# Side-chain replacements in a minibinder for PTS sugar transporter subunit IIA

The target is PTS sugar transporter subunit IIA from Lactiplantibacillus plantarum.

Target sequence: MYSLYALLKVVSGISLHPAHADGEIKTLADTKHAVMMTTSDGLELLLHLGLDTVELDGKPFDALIKIGDKVKAGTPLVTMDLEAIRAAGKKATVITVVTNMDKVANIEVNSTENVTAMDTVAKITLS

Starting binder sequence: EIFKLSKELIKFLKKLFKEGKKPYLIIIADDGKSYANVEVEMDKDGNLYVKIESEFDENGKLVKDYDDFYEPINQ

Predicted structure:
């Protein structure tokens, strides 16, 4: 079972985006706005930061990991400079993609009010 | 409402369908608090649609209880 949680922790306009689960970093975009990882059970997760933020040439993003790194749930992956995103006229929308739902038996969606960083928004059970 | 995703992400999603994979999205809005849980589907012509399951506001309160509501994805 994997818990997906709200990714956003904001300190001074910088959001921190941690790993959803234990796994391995498989890809990191050259501009650092997108990271893909796999869990040991083969669940594939893509973290995509912002809309059209590839156009910003990586300036808002700092990667805290490298391709091939083994990470634990909660390990910081990427920071995003919210002021830089918005000053460039882009949205800071964050999209987590489960790319291989055929491996998923069930998703429990959490309807908890007042969601904060690291609060669980969904729980995934593999088949 | 119409979901607007970047062209880059739309291409990635279409590639997943061509590989026989089915994506699921958790979208946290620009406010950092509102979020939606959605399935993505592709019709026979290659057009992408979102099937919205749930949407929560900036206070984590359920805004709408969706029941198989589909919206096209525009670029």
């Amino acid at each position: 079972m994997y818990s997906l949680y709200a990714l956003l922790k904001v300190v001074s306009g910088i959001s921190l985006h941690p790993a959803h689960a234990d796994g391995e970093i498989k890809t990191l975009a050259d501009t650092k706005h997108a990271v893909m990882m796999t869990t040991s059970d083969g669940l594939e997760l893509l973290l995509h930061l912002g809309l059209d933020t590839v156009e910003l040439d990586g300036k808002p993003f700092d990667a805290l990991i490298k391709i091939g790194d083994k990470v634990k749930a909660g390990t910081p992956l990427v920071t995003m400079d919210l002021e830089a995103i918005r000053a460039a006229g882009k949205k800071a929308t964050v999209i987590t993609v489960v790319t291989n739902m055929d491996k998923v038996a069930n998703i429990e969606v959490n309807s908890t009010e007042n969601v904060t960083a690291m609060d669980t928004v969904a729980k995934i059970t593999l088949s | 409402e119409i979901f607007k995703l970047s062209k880059e992400l739309i291409k990635f999603l279409k590639k997943l369908f061509k590989e026989g994979k089915k994506p699921y999205l958790i979208i946290i809005a620009d406010d950092g608090k509102s979020y939606a849980n959605v399935e993505v589907e592709m019709d026979k012509d290659g057009n992408l649609y979102v099937k919205i399951e749930s949407e929560f506001d900036e206070n984590g309160k359920l805004v709408k209880d969706y029941d198989d509501f589909y919206e096209p994805i525009n670029q």

All structures and binding effects described here come from computational prediction rather than measurement.

## Trial 1

The sequence containing E to L at position 8, I to Y at 28, G to S at 60 and K to R at 61 is predicted to bind far more loosely than its parent, the best design so far. Leucine in the binder's helix cannot keep the hydrogen bonds that E8 makes to target H33 and H48. That loss may outweigh new bonds from binder Y28 and S60 to the target backbone.

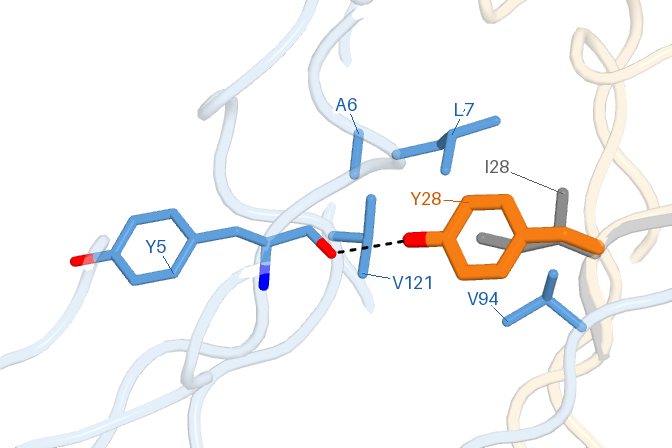
I to Y at position 28, with the old side chain gray, the new orange, and target Y5, A6, L7, V94 and V121 blue. In every panel, a dashed line is a polar contact in that particular model; some don't hold up in repeat predictions, and the text doesn't count them.

## Trial 2

Applied together, L to M at position 13, K to L at 21, S to L at 54 and G to T at 60 are predicted to be highly detrimental to binding. No reliable complex emerges. Removing the salt bridge between binder K21 and target E44 is one plausible cause, since the other three positions only graze the target in the parent.

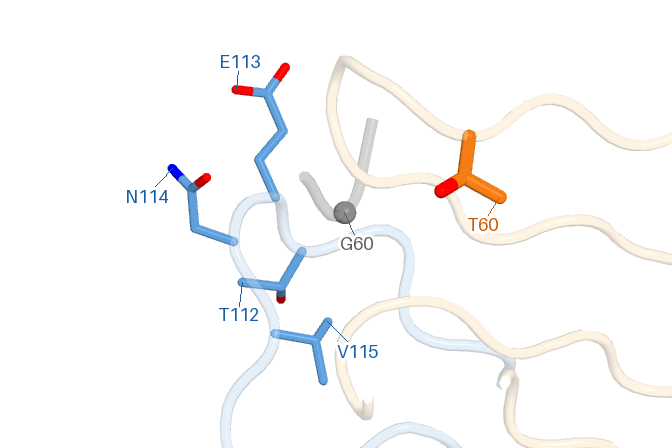
G to T at position 60, overlaid on the parent's pose beside target T112 to V115.

## Trial 3

With S to N at position 6 and E to T at 8, the binder is expected to bind more weakly than the parent. Binder position 6 still rests against target D52, but T8 loses the bonds to target H33 and H48. Threonine is polar, yet probably too short or too weak an acceptor to replace a carboxylate here.

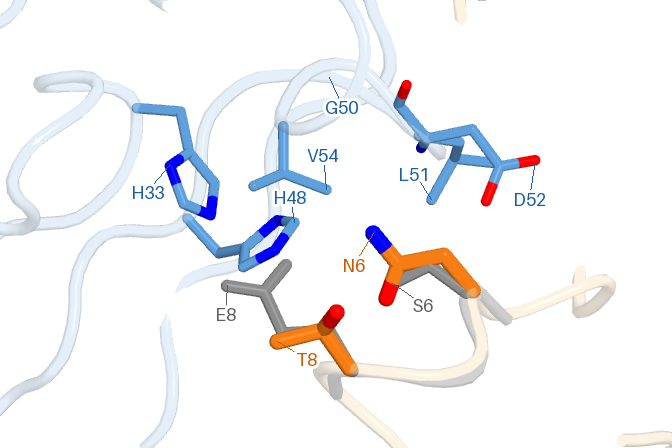
S to N at position 6 and E to T at 8, near target H33, H48 and D52.

## Trial 4

For E to K at position 8, K to R at 21, I to M at 27 and D to P at 30, the computed binding outlook is strongly negative. The variant's placement is uncertain. Lysine reverses the charge facing the target histidines, and proline cannot supply the salt bridge from binder D30 to target R86, so either could contribute.

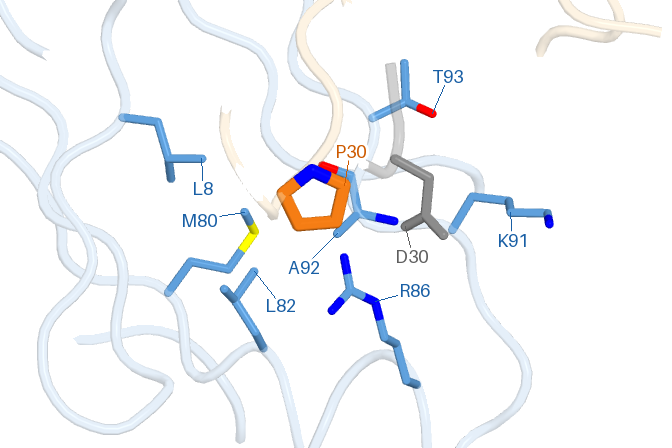
D to P at position 30, overlaid on the parent's pose near target R86, K91 and A92.

## Trial 5

The model estimates that L to N at position 16 and L to I at 25 diminish binding. On the binder's first strand, I25 keeps contact with target V97 but loses target I95, while helical position 16 still meets target T99 with a more polar side chain. Both replacements may weaken hydrophobic packing.

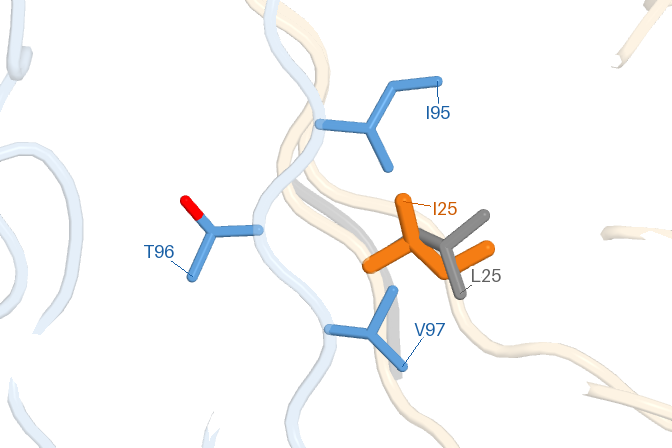
L to I at position 25, beside target I95, T96 and V97.

## Trial 6

The sequence containing L to R at position 5, K to R at 22, L to K at 25 and F to T at 56 is predicted to bind much more loosely. No dependable pose is found. In the parent, binder L25 lies against target I95 and V97, a nonpolar surface where burying a lysine would probably be costly.

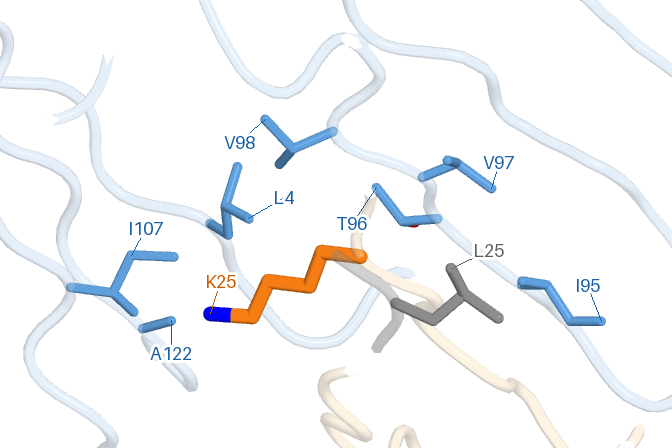
L to K at position 25, overlaid on the parent's pose beside target I95 to V98.

## Trial 7

Replacements of L to Y at position 9, Y to W at 24, N to Y at 59 and G to L at 60 are predicted to harm binding severely. All four add bulk, including where binder L9 fits against target H48 and I95. Crowding is plausible, but the modelled complex is too uncertain to confirm it.

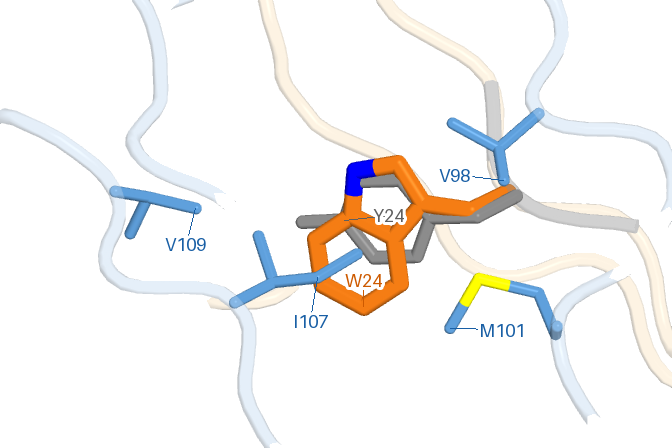
Y to W at position 24, near target V98, M101 and I107.

## Trial 8

With K to D at position 4, E to D at 8, Y to S at 24 and Y to I at 35, the binder is expected to bind more strongly than the parent. All four replacements are carried forward.

Binder D8 preserves the bonds to target H33 and H48 and nestles against H48 and V54, despite approaching the like charge of target D52. Binder S24 gives up target I107 but retains its backbone bond to V98, which needs no ring. On the second strand, binder I35 trades a hydrogen bond to target N110 for nonpolar contact with V109. Binder position 4 remains peripheral. No single replacement can be credited.

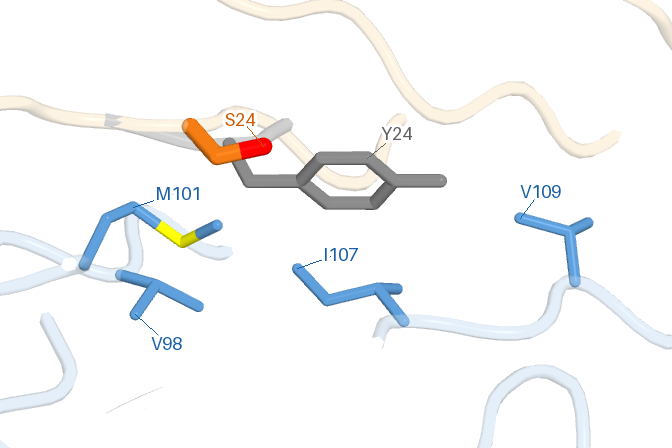
Y to S at position 24, near target V98, M101 and I107.

## Trial 9

For A to M at position 29 and S to Q at 54, the predicted binding outlook is roughly neutral, and the parent is retained. Binder position 29 only brushes target T93, and position 54 makes no lasting contact before or after, consistent with the small effect.

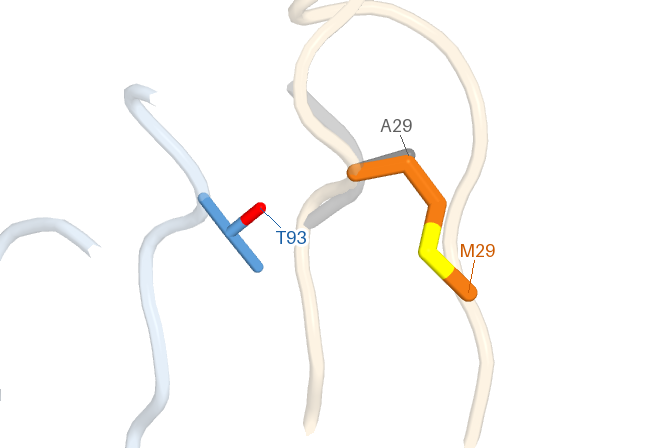
A to M at position 29, beside target T93.

## Trial 10

The model estimates that K to T at position 21, S to R at 24, I to N at 28 and D to N at 30 reduce binding. Binder positions 21 and 30 lose their salt bridges to target E44 and R86, and position 28 loses nonpolar packing with target A6 and V121. Binder D31 takes over the pairing with R86, apparently without making up the difference.

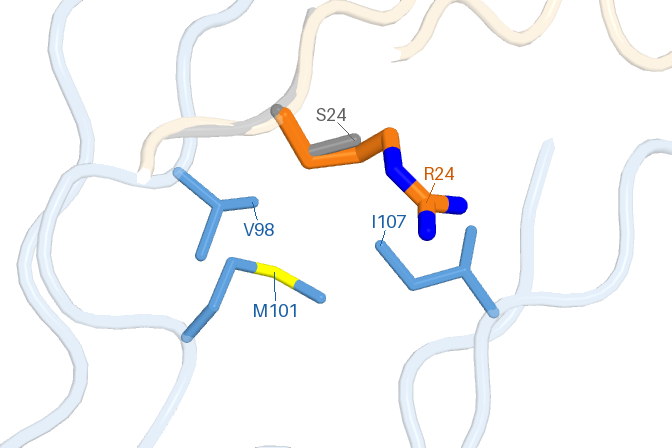
S to R at position 24, near target V98, M101 and I107.

## Trial 11

The sequence containing P to R at position 23 and I to T at 27 is predicted to bind far more loosely. It cannot be placed reliably. Both replacements lie in the binder's first strand, where threonine may cover target I95 less well than isoleucine, and losing proline may alter the backbone's shape.

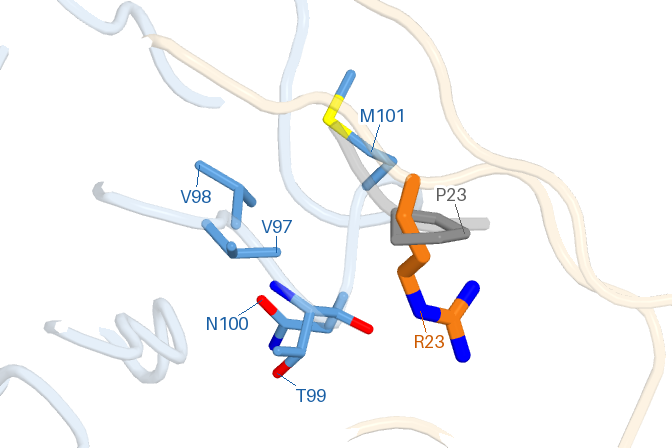
P to R at position 23, beside target V97 to M101.

## Trial 12

Applied to the parent, K to H at position 7 and I to M at 26 are predicted to be detrimental to binding. Binder H7 adds a hydrogen bond to target D52, but M26 loses target I107, A122 and I124 while still touching L4. Branched isoleucine seems to fill this hydrophobic patch better than flexible methionine.

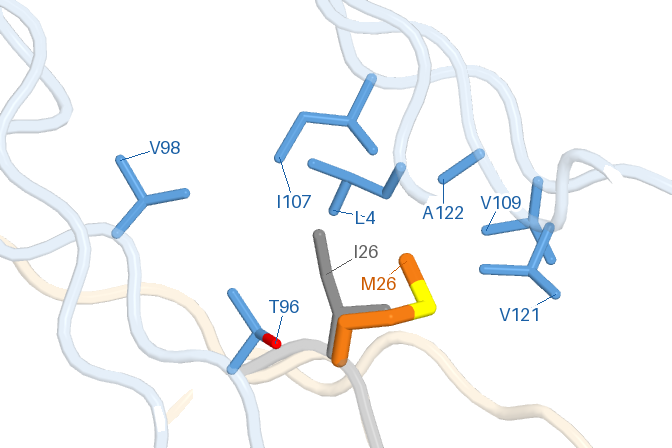
I to M at position 26, near target L4, T96, I107 and A122.

## Trial 13

With S to L at position 6, F to S at 12, N to E at 37 and F to L at 56, the binder is expected to bind far more weakly than the parent. Its pose is unresolved. The ring of binder F12 covers target L46 and T99 in the parent, and serine is probably too small to substitute.

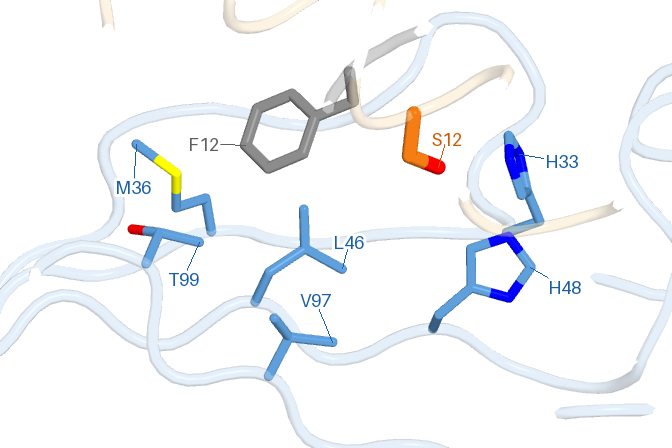
F to S at position 12, near target M36, L46 and T99.

## Trial 14

For I to L at position 28 and D to N at 57, the computed binding outlook is about neutral, so neither is kept. Binder L28 maintains the backbone bond to target V94 and contact with A6, exchanging target V121 for V115. A similar aliphatic residue appears acceptable here, and binder position 57 has little contact to lose.

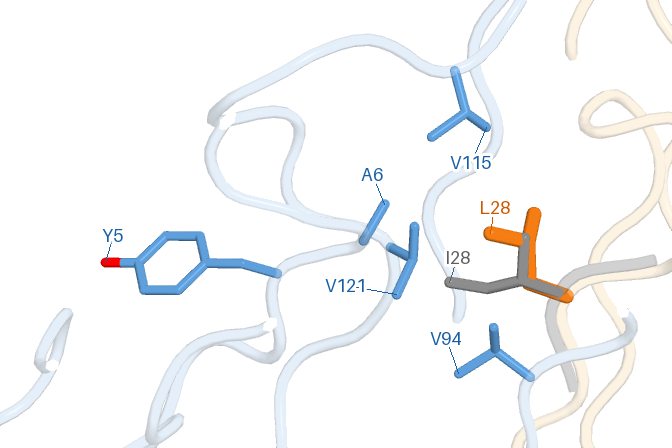
I to L at position 28, near target A6, V94, V115 and V121.

## Trial 15

The model estimates that L to I at position 16 and I to V at 35 leave binding essentially unchanged, and the parent stands. Binder I16 still meets target T99, while V35 keeps target V109 and V121 but loses V115. Preserving nonpolar character may be sufficient at both positions.

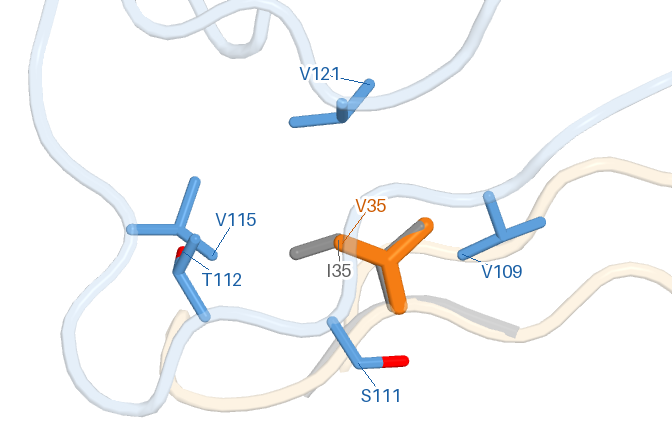
I to V at position 35, near target V109, V115 and V121.

## Trial 16

The sequence containing K to R at position 7, P to A at 23, L to K at 25 and A to V at 36 is predicted to bind much more loosely. Binder position 25 leaves target I95 and V97 and bonds to V98, normally the partner of binder position 24, while binder I26 loses target I107 and A122. The strand appears to slip out of register, perhaps to avoid burying lysine. Salt bridges from binder R7 to target D52 and E55 do not rescue the design.

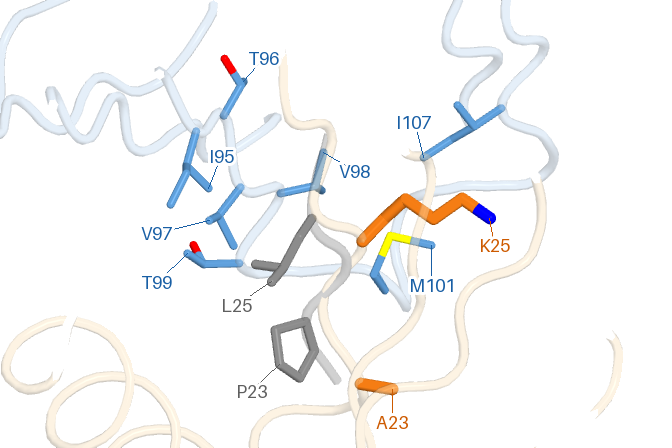
L to K at position 25 and P to A at 23, near target I95, V97, V98 and M101.

## Trial 17

Together, S to Q at position 54 and L to E at 62 are predicted to be beneficial for binding, and both are carried forward. On the third strand, binder Q54 now touches target V109 and hydrogen-bonds to its backbone. Elsewhere, binder D4 gains a salt bridge to target K91, and binder K33 and I35 engage target T112.

The same glutamine brought no predicted gain alongside M29 in trial 9, so E62 or the combination may matter. Binder E62 has no stable target contact, leaving its role unexplained.

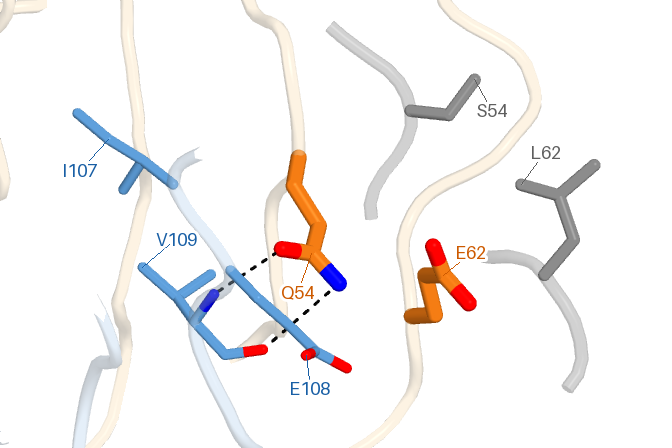
S to Q at position 54 and L to E at 62, with target I107, E108 and V109.

## Trial 18

With D to T at position 4, I to A at 26, K to E at 33 and F to K at 56, the binder is expected to bind much more weakly than the parent. No trustworthy arrangement results. Alanine probably leaves a gap beside target L4, I107 and A122, and the binder also forfeits the charge paired with target K91 and the ring lying along target V109 to S111.

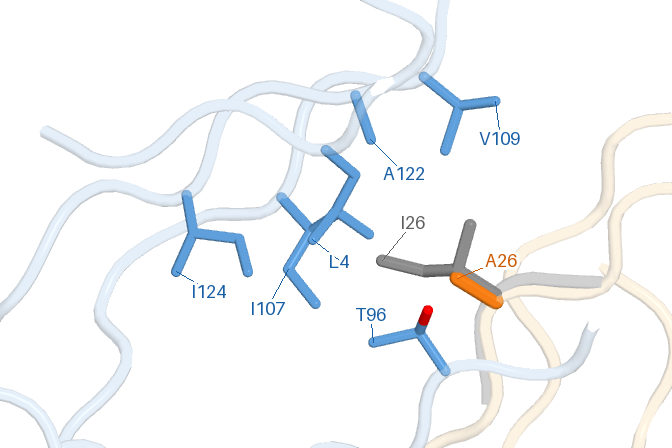
I to A at position 26, near target L4, I107 and A122.

## Trial 19

For D to W at position 4, F to M at 12, S to W at 24 and I to V at 27, the predicted binding outlook is strongly negative. Binder M12 retains target L46 but loses M36 and T99. Salt bridges to target K91 and D52 disappear, as does the backbone bond from binder K22 to target M101. These losses plausibly outweigh the contact that binder W24 gains with target I107.

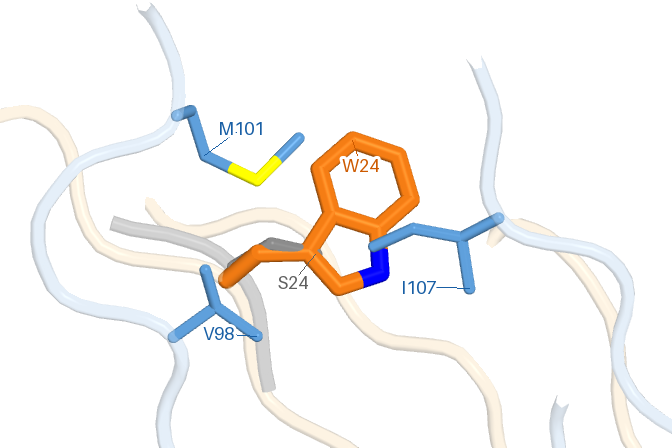
S to W at position 24, near target V98, M101 and I107.

## The best design and what the target favors

The best design comes from trial 17 and is predicted to bind far better than the start. It carries K to D at position 4, E to D at 8, Y to S at 24, Y to I at 35, S to Q at 54 and L to E at 62.

Final sequence: EIFDLSKDLIKFLKKLFKEGKKPSLIIIADDGKSIANVEVEMDKDGNLYVKIEQEFDENGKEVKDYDDFYEPINQ

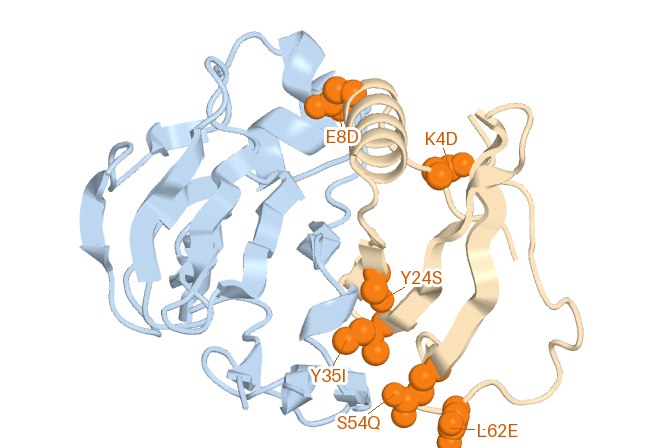
The final complex, with the target pale blue, the binder pale orange and side chains that differ from the start as orange spheres.

The predictions favor a binder strand whose positions 24, 26 and 28 pair through the backbone with target V98, T96 and V94. Serine suffices at binder position 24, followed by aliphatic side chains: leucine at 25, isoleucine at 26 and 27, and either at 28. In the binder's helix, they favor a carboxylate at 8 for target H33 and H48, leucine at 9, phenylalanine at 12 and an aliphatic residue at 16.

Around this core, the favored binder has isoleucine or valine at 35 and Q54, accompanied by E62, near target V109. It also retains F56 on that surface, K21 opposite target E44, and aspartates at 4 and 30 near target K91.

The predictions argue against charged, polar or undersized residues at the hydrophobic positions, removing the acid at binder position 8, and adding bulk at several sites at once. Because every trial combines replacements, these preferences remain inferences about individual positions.